# Fitting a nanobody to a cyclic nucleotide-binding protein

A glutamate sits among the leucines and alanines of one helix, placing a negative charge beside a largely hydrophobic binding surface. This site belongs to the target, a cyclic nucleotide-binding domain-containing protein from Roseicyclus sp. All structures and outcomes here are computed predictions, and none has been measured.

Target sequence: MRKDDILGLNLDHYPRQSFGAGDVVLSDGSETDRMLVVIDGRLGIDRVSKPLGPGDIVKSIEFFGASHYAGEVRGRGPGQVAVLPRGAVRACLDAQGAMTWNLACALAIEAIAASKEHA

Starting nanobody: QVQLQESGGGLVQPGGSLRLSCAASGSIENIEAMGWYRQTPGNQRELVATIIVGILTLYADSLKGRFTISRENAENTVYLQMNSLKPEDTAIYYCKYISLGGRNSGVPYWGQGTQVTVSS

In silico complex, binder last:
Amino acid sequence: MRKDDILGLNLDHYPRQSFGAGDVVLSDGSETDRMLVVIDGRLGIDRVSKPLGPGDIVKSIEFFGASHYAGEVRGRGPGQVAVLPRGAVRACLDAQGAMTWNLACALAIEAIAASKEHA
Amino acid sequence: QVQLQESGGGLVQPGGSLRLSCAASGSIENIEAMGWYRQTPGNQRELVATIIVGILTLYADSLKGRFTISRENAENTVYLQMNSLKPEDTAIYYCKYISLGGRNSGVPYWGQGTQVTVSS
């Protein structure tokens, strides 16, 4: 189940950000100080990738592995995202194990490094 | 000791689908991460998707939506469903396992790899 794949958190406990078609949900170069999770609707991450839908984490590799997001994310219709502060995400992973946060970040950093090598 | 056995690779035409599986066996401990990487000649292995502690899934951004990783709760098996395959998905796909407990803490284990070839 997709919600079980997104930290096991009760997303109802976090602020929501509503969006409509074409609204900027995530600006290019913004800090990775919060994680966005799609609750309803669709988000476009670029013109070739499939839109993100309910349960998807917006640019999870960059959230864990970078200090800033690259690229802009816009609504493909009306919807909502949950806004999880970076500290709340870390606390959730810390509860799973002492190294869980570090593992997620390390794997994401590795993924970013491998992607730049191919570019 | 942990052994990983991948299966499901093969030759497929563009637009086709494949489902890879990776079964972990041996002295299995709490699985912290289990996932898929791929490698083309002359390049380093790149992340496809991984499940971390069963609550977090990371995907390579360009593959999300076409590829889906899943794990059976009662099994030490992860799957990679690959849809809308393209020639650029041709690679050796490797399963990776990481445990943060016991004597194999933090050490990655890799499978032997399974070839996926997308060609008409």
């Amino acid at each position: 189940m997709r919600k079980d794949d997104i930290l096991g958190l009760n997303l109802d406990h976090y602020p929501r950000q509503s969006f409509g078609a074409g609204d900027v949900v995530l600006s290019d170069g913004s800090e990775t100080d919060r994680m966005l999770v799609v609750i309803d609707g669709r988000l476009g991450i670029d013109r070739v990738s499939k839109p993100l839908g309910p349960g998807d984490i917006v640019k999870s590799i960059e959230f864990f592995g970078a200090s800033h997001y690259a690229g802009e994310v816009r609504g493909r219709g009306p919807g909502q995202v949950a806004v999880l502060p970076r500290g709340a995400v870390r606390a959730c992973l810390d509860a799973q194990g002492a190294m869980t946060w570090n593992l997620a970040c390390a794997l994401a950093i590795e993924a970013i490094a491998a992607s730049k090598e191919h570019a | 000791q942990v052994q990983l056995q991948e299966s499901g690779g093969g030759l497929v035409q563009p637009g086709g689908s494949l489902r890879l599986s990776c079964a972990a066996s041996g002295s299995i401990e709490n699985i912290e991460a289990m996932g898929w990487y791929r490698q083309t000649p002359g390049n380093q292995r790149e992340l496809v998707a991984t499940i971390i502690v069963g609550i977090l899934t990371l995907y390579a951004d360009s593959l999300k939506g076409r590829f889906t990783i899943s794990r059976e709760n009662a099994e030490n098996t992860v799957y990679l469903q690959m849809n809308s395959l393209k020639p650029e998905d041709t690679a050796i796909y490797y399963c990776k396992y990481i445990s943060l407990g016991g004597r194999n803490s933090g050490v990655p284990y890799w499978g032997q790899g399974t070839q996926v070839t997308v060609s008409s």

Residues are numbered sequentially along each chain, not by an antibody scheme. The binder's CDR2 lies against target residues including L7, F64, A104 and L107, while its Y37 and K96 meet that glutamate, E110. Each candidate mutates the template, the best binder so far.

## I52L and T57P

Problem: What happens when CDR2 takes both I52L and T57P?

Solution: Affinity is expected to fall sharply. In the template, I52 rests on target A104 and L107, and T57 makes a backbone hydrogen bond with target D5. Proline lacks an amide hydrogen and could distort the backbone, but the candidate has no reliable pose to confirm this.

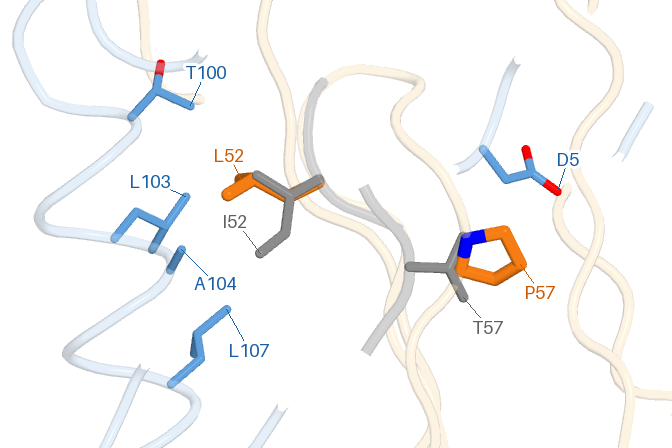
I52L and T57P overlaid on the template's pose near target D5, A104 and L107, with old side chains gray, new ones orange and target residues blue. The close-ups each come from a single predicted structure, whose polar contacts are dashed; the description keeps to bonds found in a majority of the models.

## A33V and I52A

Problem: How does A33V in CDR1 combine with I52A?

Solution: The pair is expected to reduce affinity greatly. Binder A33 only grazes target L103 and L107. Valine there may fail to fill the space left by shortening I52, though no dependable complex emerges.

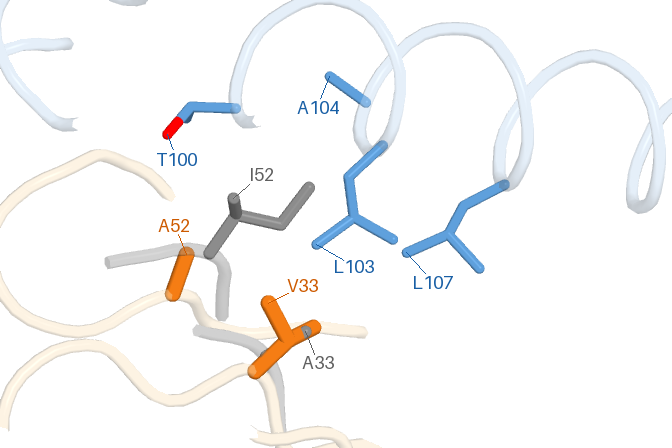
A33V and I52A overlaid on the template's pose near target L103, A104 and L107.

## I52T and I98L

Problem: What comes of I52T with I98L in CDR3?

Solution: A large loss of affinity is predicted, and the binder's placement is uncertain. Threonine keeps isoleucine's branching but brings a hydroxyl that probably suits target A104 and L107 poorly. Binder I98 only brushes target L103 and L107, and its share in the loss is unknown.

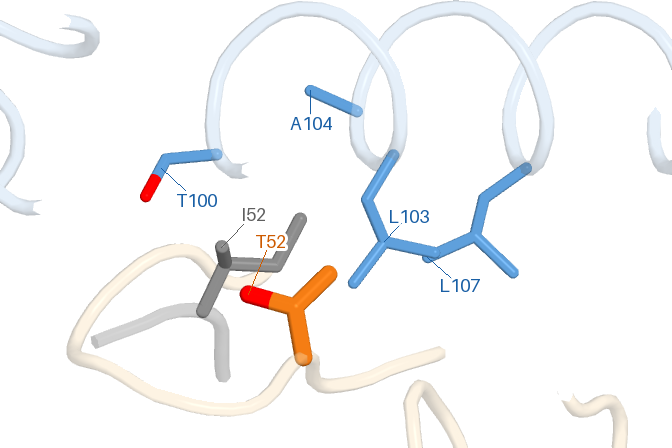
I52T beside target T100, L103, A104 and L107.

## I55E and Y59L

Problem: How does CDR2 respond to I55E and Y59L?

Solution: Expected affinity is about unchanged, so the template stays. Binder I55 touches target L7, L93 and Q96 and bonds to the L7 backbone, whereas E55 merely skims target M1. Position 59 stays in faint contact with target S60 and I61. Binder K64 loses its salt bridge to target D56, but binder D61 gains contacts with target I45, L52 and K59, which may compensate.

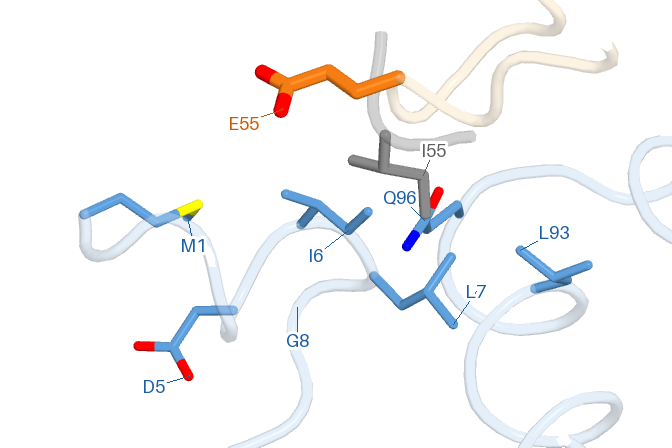
I55E with target M1, L7, L93 and Q96.

## I52L

Problem: What does I52L do alone?

Solution: It is expected to reduce affinity substantially. Leucine still reaches target A104 and L107 and adds L103, while binder L58 loses target I61. Both side chains are hydrophobic and equal in size, so shape probably matters here.

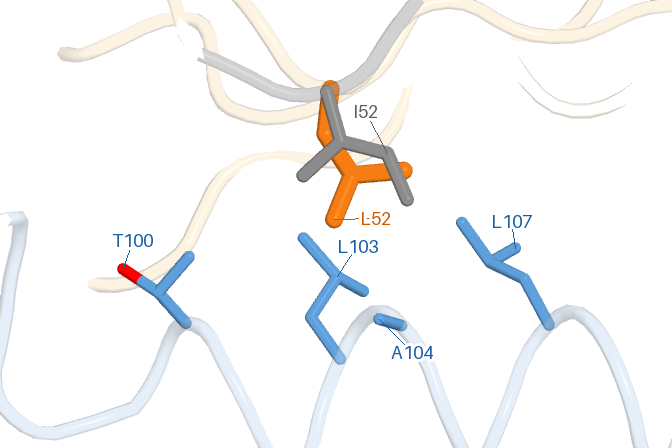
I52L beside target L103, A104 and L107.

## L58V and L100Q

Problem: What if two binder leucines change, through L58V and L100Q?

Solution: Predicted affinity drops steeply, with no trustworthy pose. In the template, L58 lies against target I61 and F64, and L100 against target M99 and L103. Shorter reach at 58 or polarity at 100 could weaken these hydrophobic contacts.

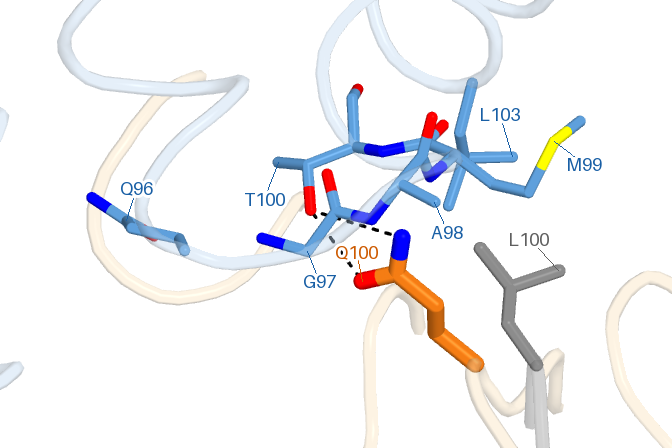
L100Q near target M99, T100 and L103.

## K96I

Problem: How does the hydrophobic mutation K96I fare in CDR3?

Solution: A severe reduction in affinity is expected. Isoleucine cannot replace lysine's salt bridge to target E110. That is a plausible cause, although the candidate cannot be placed reliably.

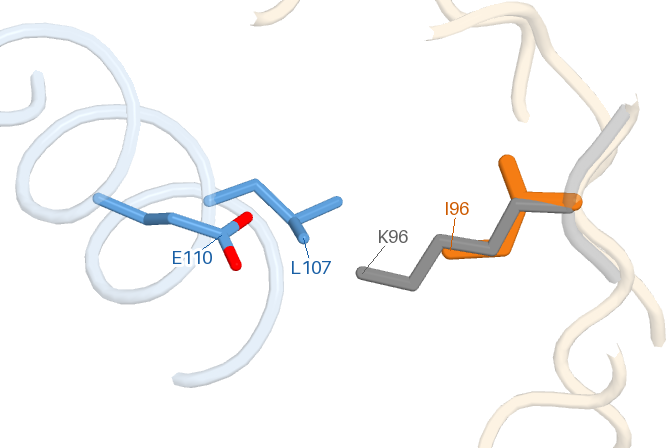
K96I overlaid on the template's pose near target L107 and E110.

## K96E

Problem: What follows from reversing the charge with K96E?

Solution: This too is expected to reduce affinity greatly. E96 only grazes target L107, and both the salt bridge and binder Y37's hydrogen bond to target E110 disappear. Together, the two mutations at 96 suggest that positive charge suits this spot.

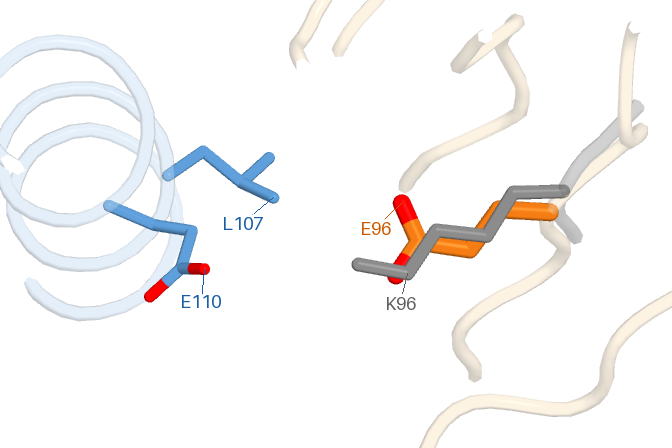
K96E near target L107 and E110.

## G54S and L100Y

Problem: What is the effect of G54S in CDR2 with L100Y in CDR3?

Solution: The pair is expected to enhance affinity, and both mutations enter the template. Y100 covers target M99 and L103 as leucine does, while position 54 has no lasting target contact before or after. Binder Q44 gains target E117, and binder D61 no longer sits near the like-charged target E62. Neither mutation can be credited alone.

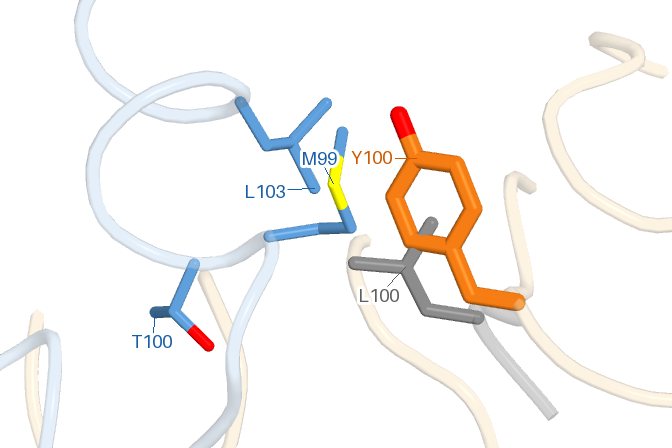
L100Y beside target M99, T100 and L103.

## I52L alongside S54 and Y100

Problem: How does I52L behave in this template?

Solution: It is expected to reduce affinity and is not kept. The side chain retains target A104 but trades L107 for L103, again suggesting that isoleucine's shape fits this helix better.

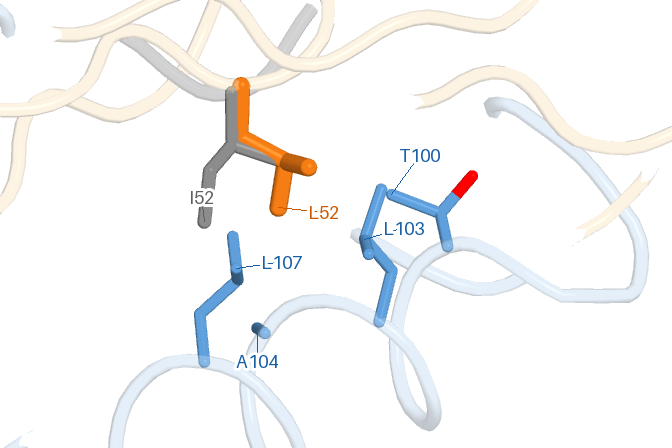
I52L with target T100, L103, A104 and L107.

## Y100L and G106L

Problem: What happens when CDR3 takes the reversion Y100L plus G106L?

Solution: Enhanced affinity is expected, making this the new template. L100 touches only target M99, but L106 lies on both M99 and L103, where glycine makes no stable contact. Binder I98 and N104 also gain target L107 and M99, respectively. The broader hydrophobic cover may outweigh the K96 salt bridge, which is absent from this model.

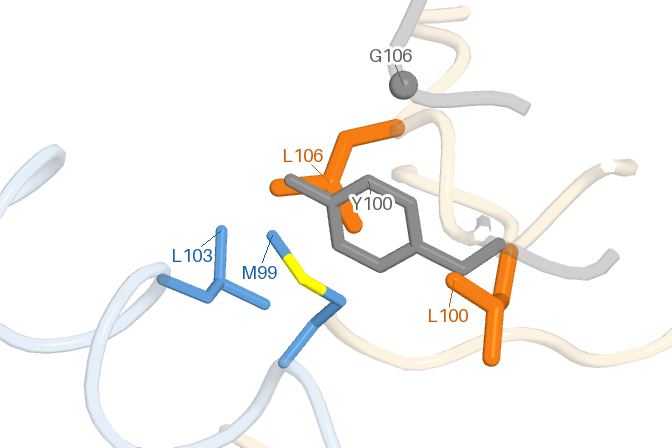
Y100L and G106L beside target M99 and L103.

## Y59F

Problem: What does removing a hydroxyl through Y59F do?

Solution: The mutation is expected to enhance affinity and is carried forward. Y59 only brushes target S60 and I61, whereas F59 hydrogen-bonds to S60 through its backbone. Binder L47 gains target I61, and binder L58 exchanges I61 for target S60 and A104, although Y37 loses its bond to target E110. Since the new bond uses the backbone, the benefit is probably indirect, from a resettling of CDR2.

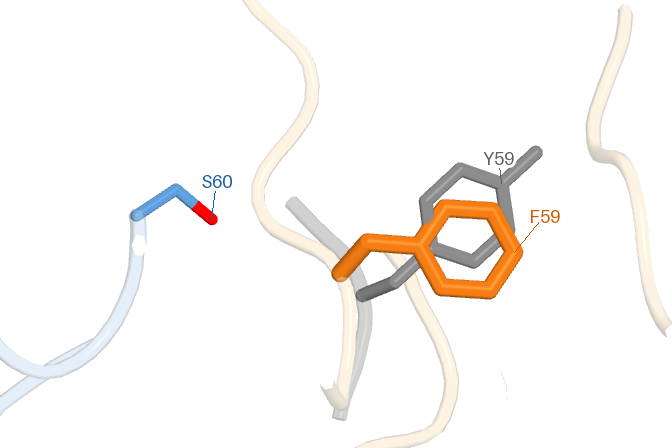
Y59F beside target S60.

## I52T and I55Q

Problem: How do the polar mutations I52T and I55Q fare together?

Solution: Affinity is predicted to suffer heavily, and no convincing pose remains. Binder I52 covers target A104 and L107, and I55 meets target L7, L93 and Q96. The earlier tolerance of I55E points toward position 52, but this pair cannot settle the matter.

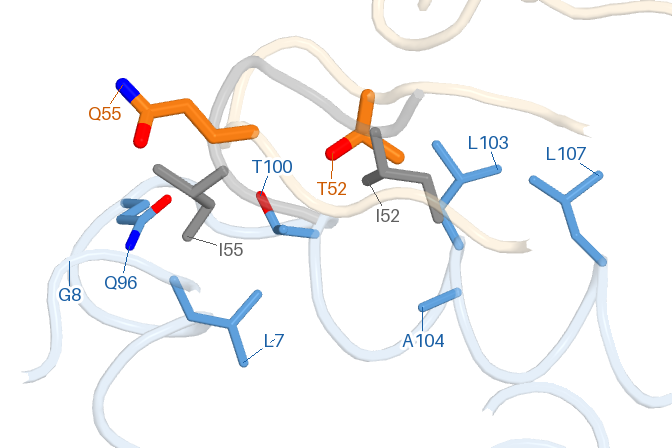
I52T and I55Q near target L7, Q96, A104 and L107.

## L56D

Problem: What results from placing an acid in CDR2 with L56D?

Solution: It is expected to reduce affinity drastically. L56 nestles among target L7, F64 and L93, whereas aspartate holds no steady contact, probably because burying a charge there is costly. The binder shifts, and its V53 leaves target Q96 and T100.

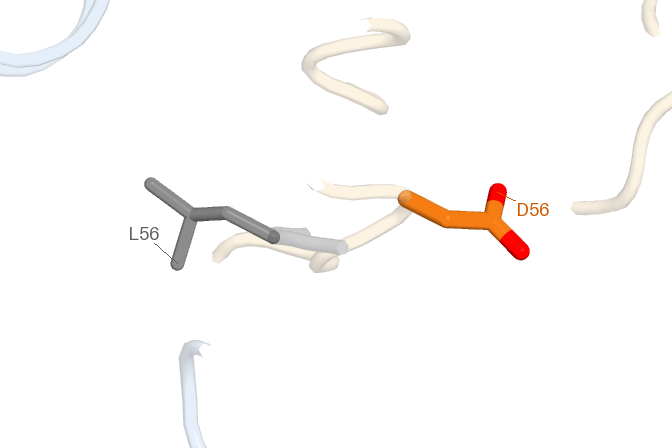
L56D with the template overlaid on the new pose and no target residue near enough to draw.

## L56I and L58K

Problem: What about L56I together with L58K?

Solution: Much lower affinity is expected. The binder moves, and I56 only skims target D4 and D5, away from leucine's hydrophobic patch. K58 keeps none of L58's contacts with target S60, F64, A104 and A108. Altered branching, added charge or both may be responsible.

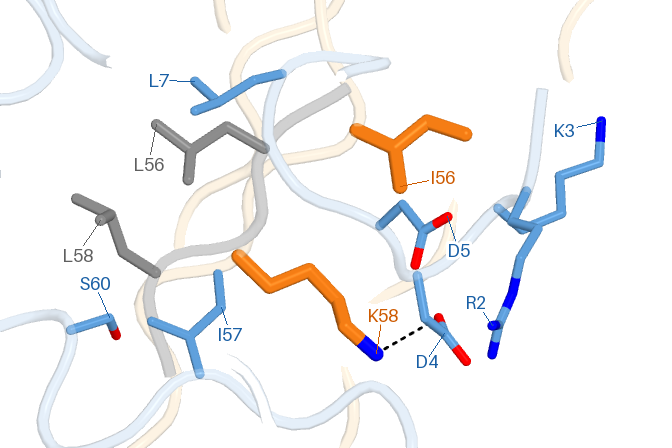
L56I and L58K with target D4, D5, L7 and S60.

## A33R and I55R

Problem: What do two arginines, A33R and I55R, bring?

Solution: They are expected to reduce affinity, so the template stands. R33 leans on target L103, which alanine hardly reaches. R55 keeps target L7 and bonds to the backbones of D4 and L7, but gives up L93 and Q96. Binder V53 also loses target Q96 and T100, so the new bonds may not repay the lost packing.

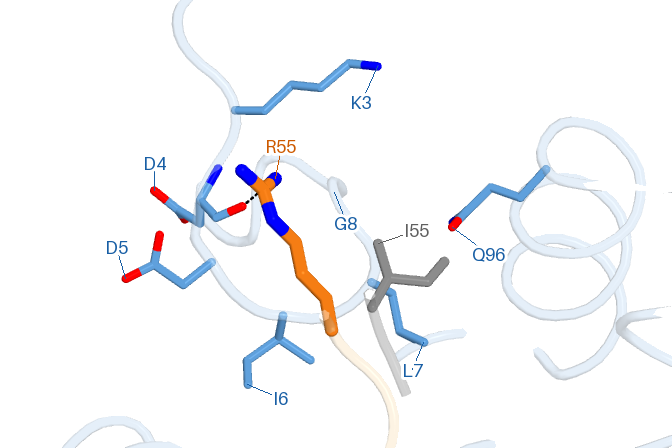
I55R near target D4, L7 and Q96.

## The resulting nanobody

The best design is the Y59F candidate, which carries G54S, Y59F and G106L. Its modelled interface is confident, and the mutations together are expected to enhance affinity greatly over the start.

Final sequence: QVQLQESGGGLVQPGGSLRLSCAASGSIENIEAMGWYRQTPGNQRELVATIIVSILTLFADSLKGRFTISRENAENTVYLQMNSLKPEDTAIYYCKYISLGGRNSLVPYWGQGTQVTVSS

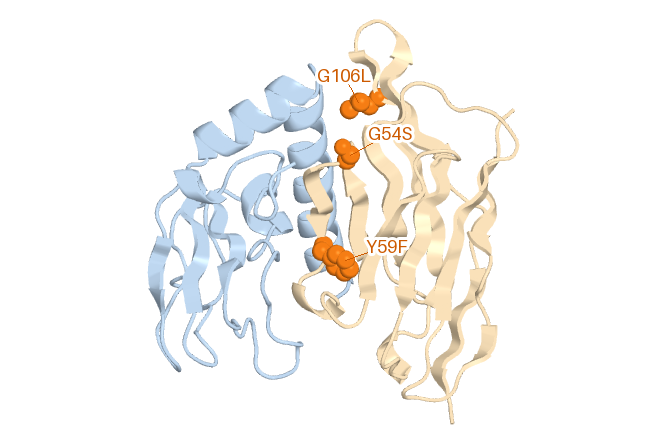
The whole complex, with the target pale blue, the binder pale orange and the G54S, Y59F and G106L side chains as orange spheres.

## What this target wants

The predictions favor a hydrophobic CDR2: isoleucine at 52 against target A104 and L107, and leucines at 56 and 58 around target F64. Phenylalanine is preferred to tyrosine at 59, while position 55 appears more tolerant. In CDR3, the favored design covers target M99, L103 and L107 with I98, L100 and L106. It also keeps lysine at 96, whose salt bridge to target E110 varies between models but is present in the final one.

The predictions argue against even the conservative I52L, against an acid at 56, and against removing or reversing the charge at 96. Shortening or charging position 58 also looks unfavorable, as do arginines at 33 and 55, although those changes appear only in paired mutations.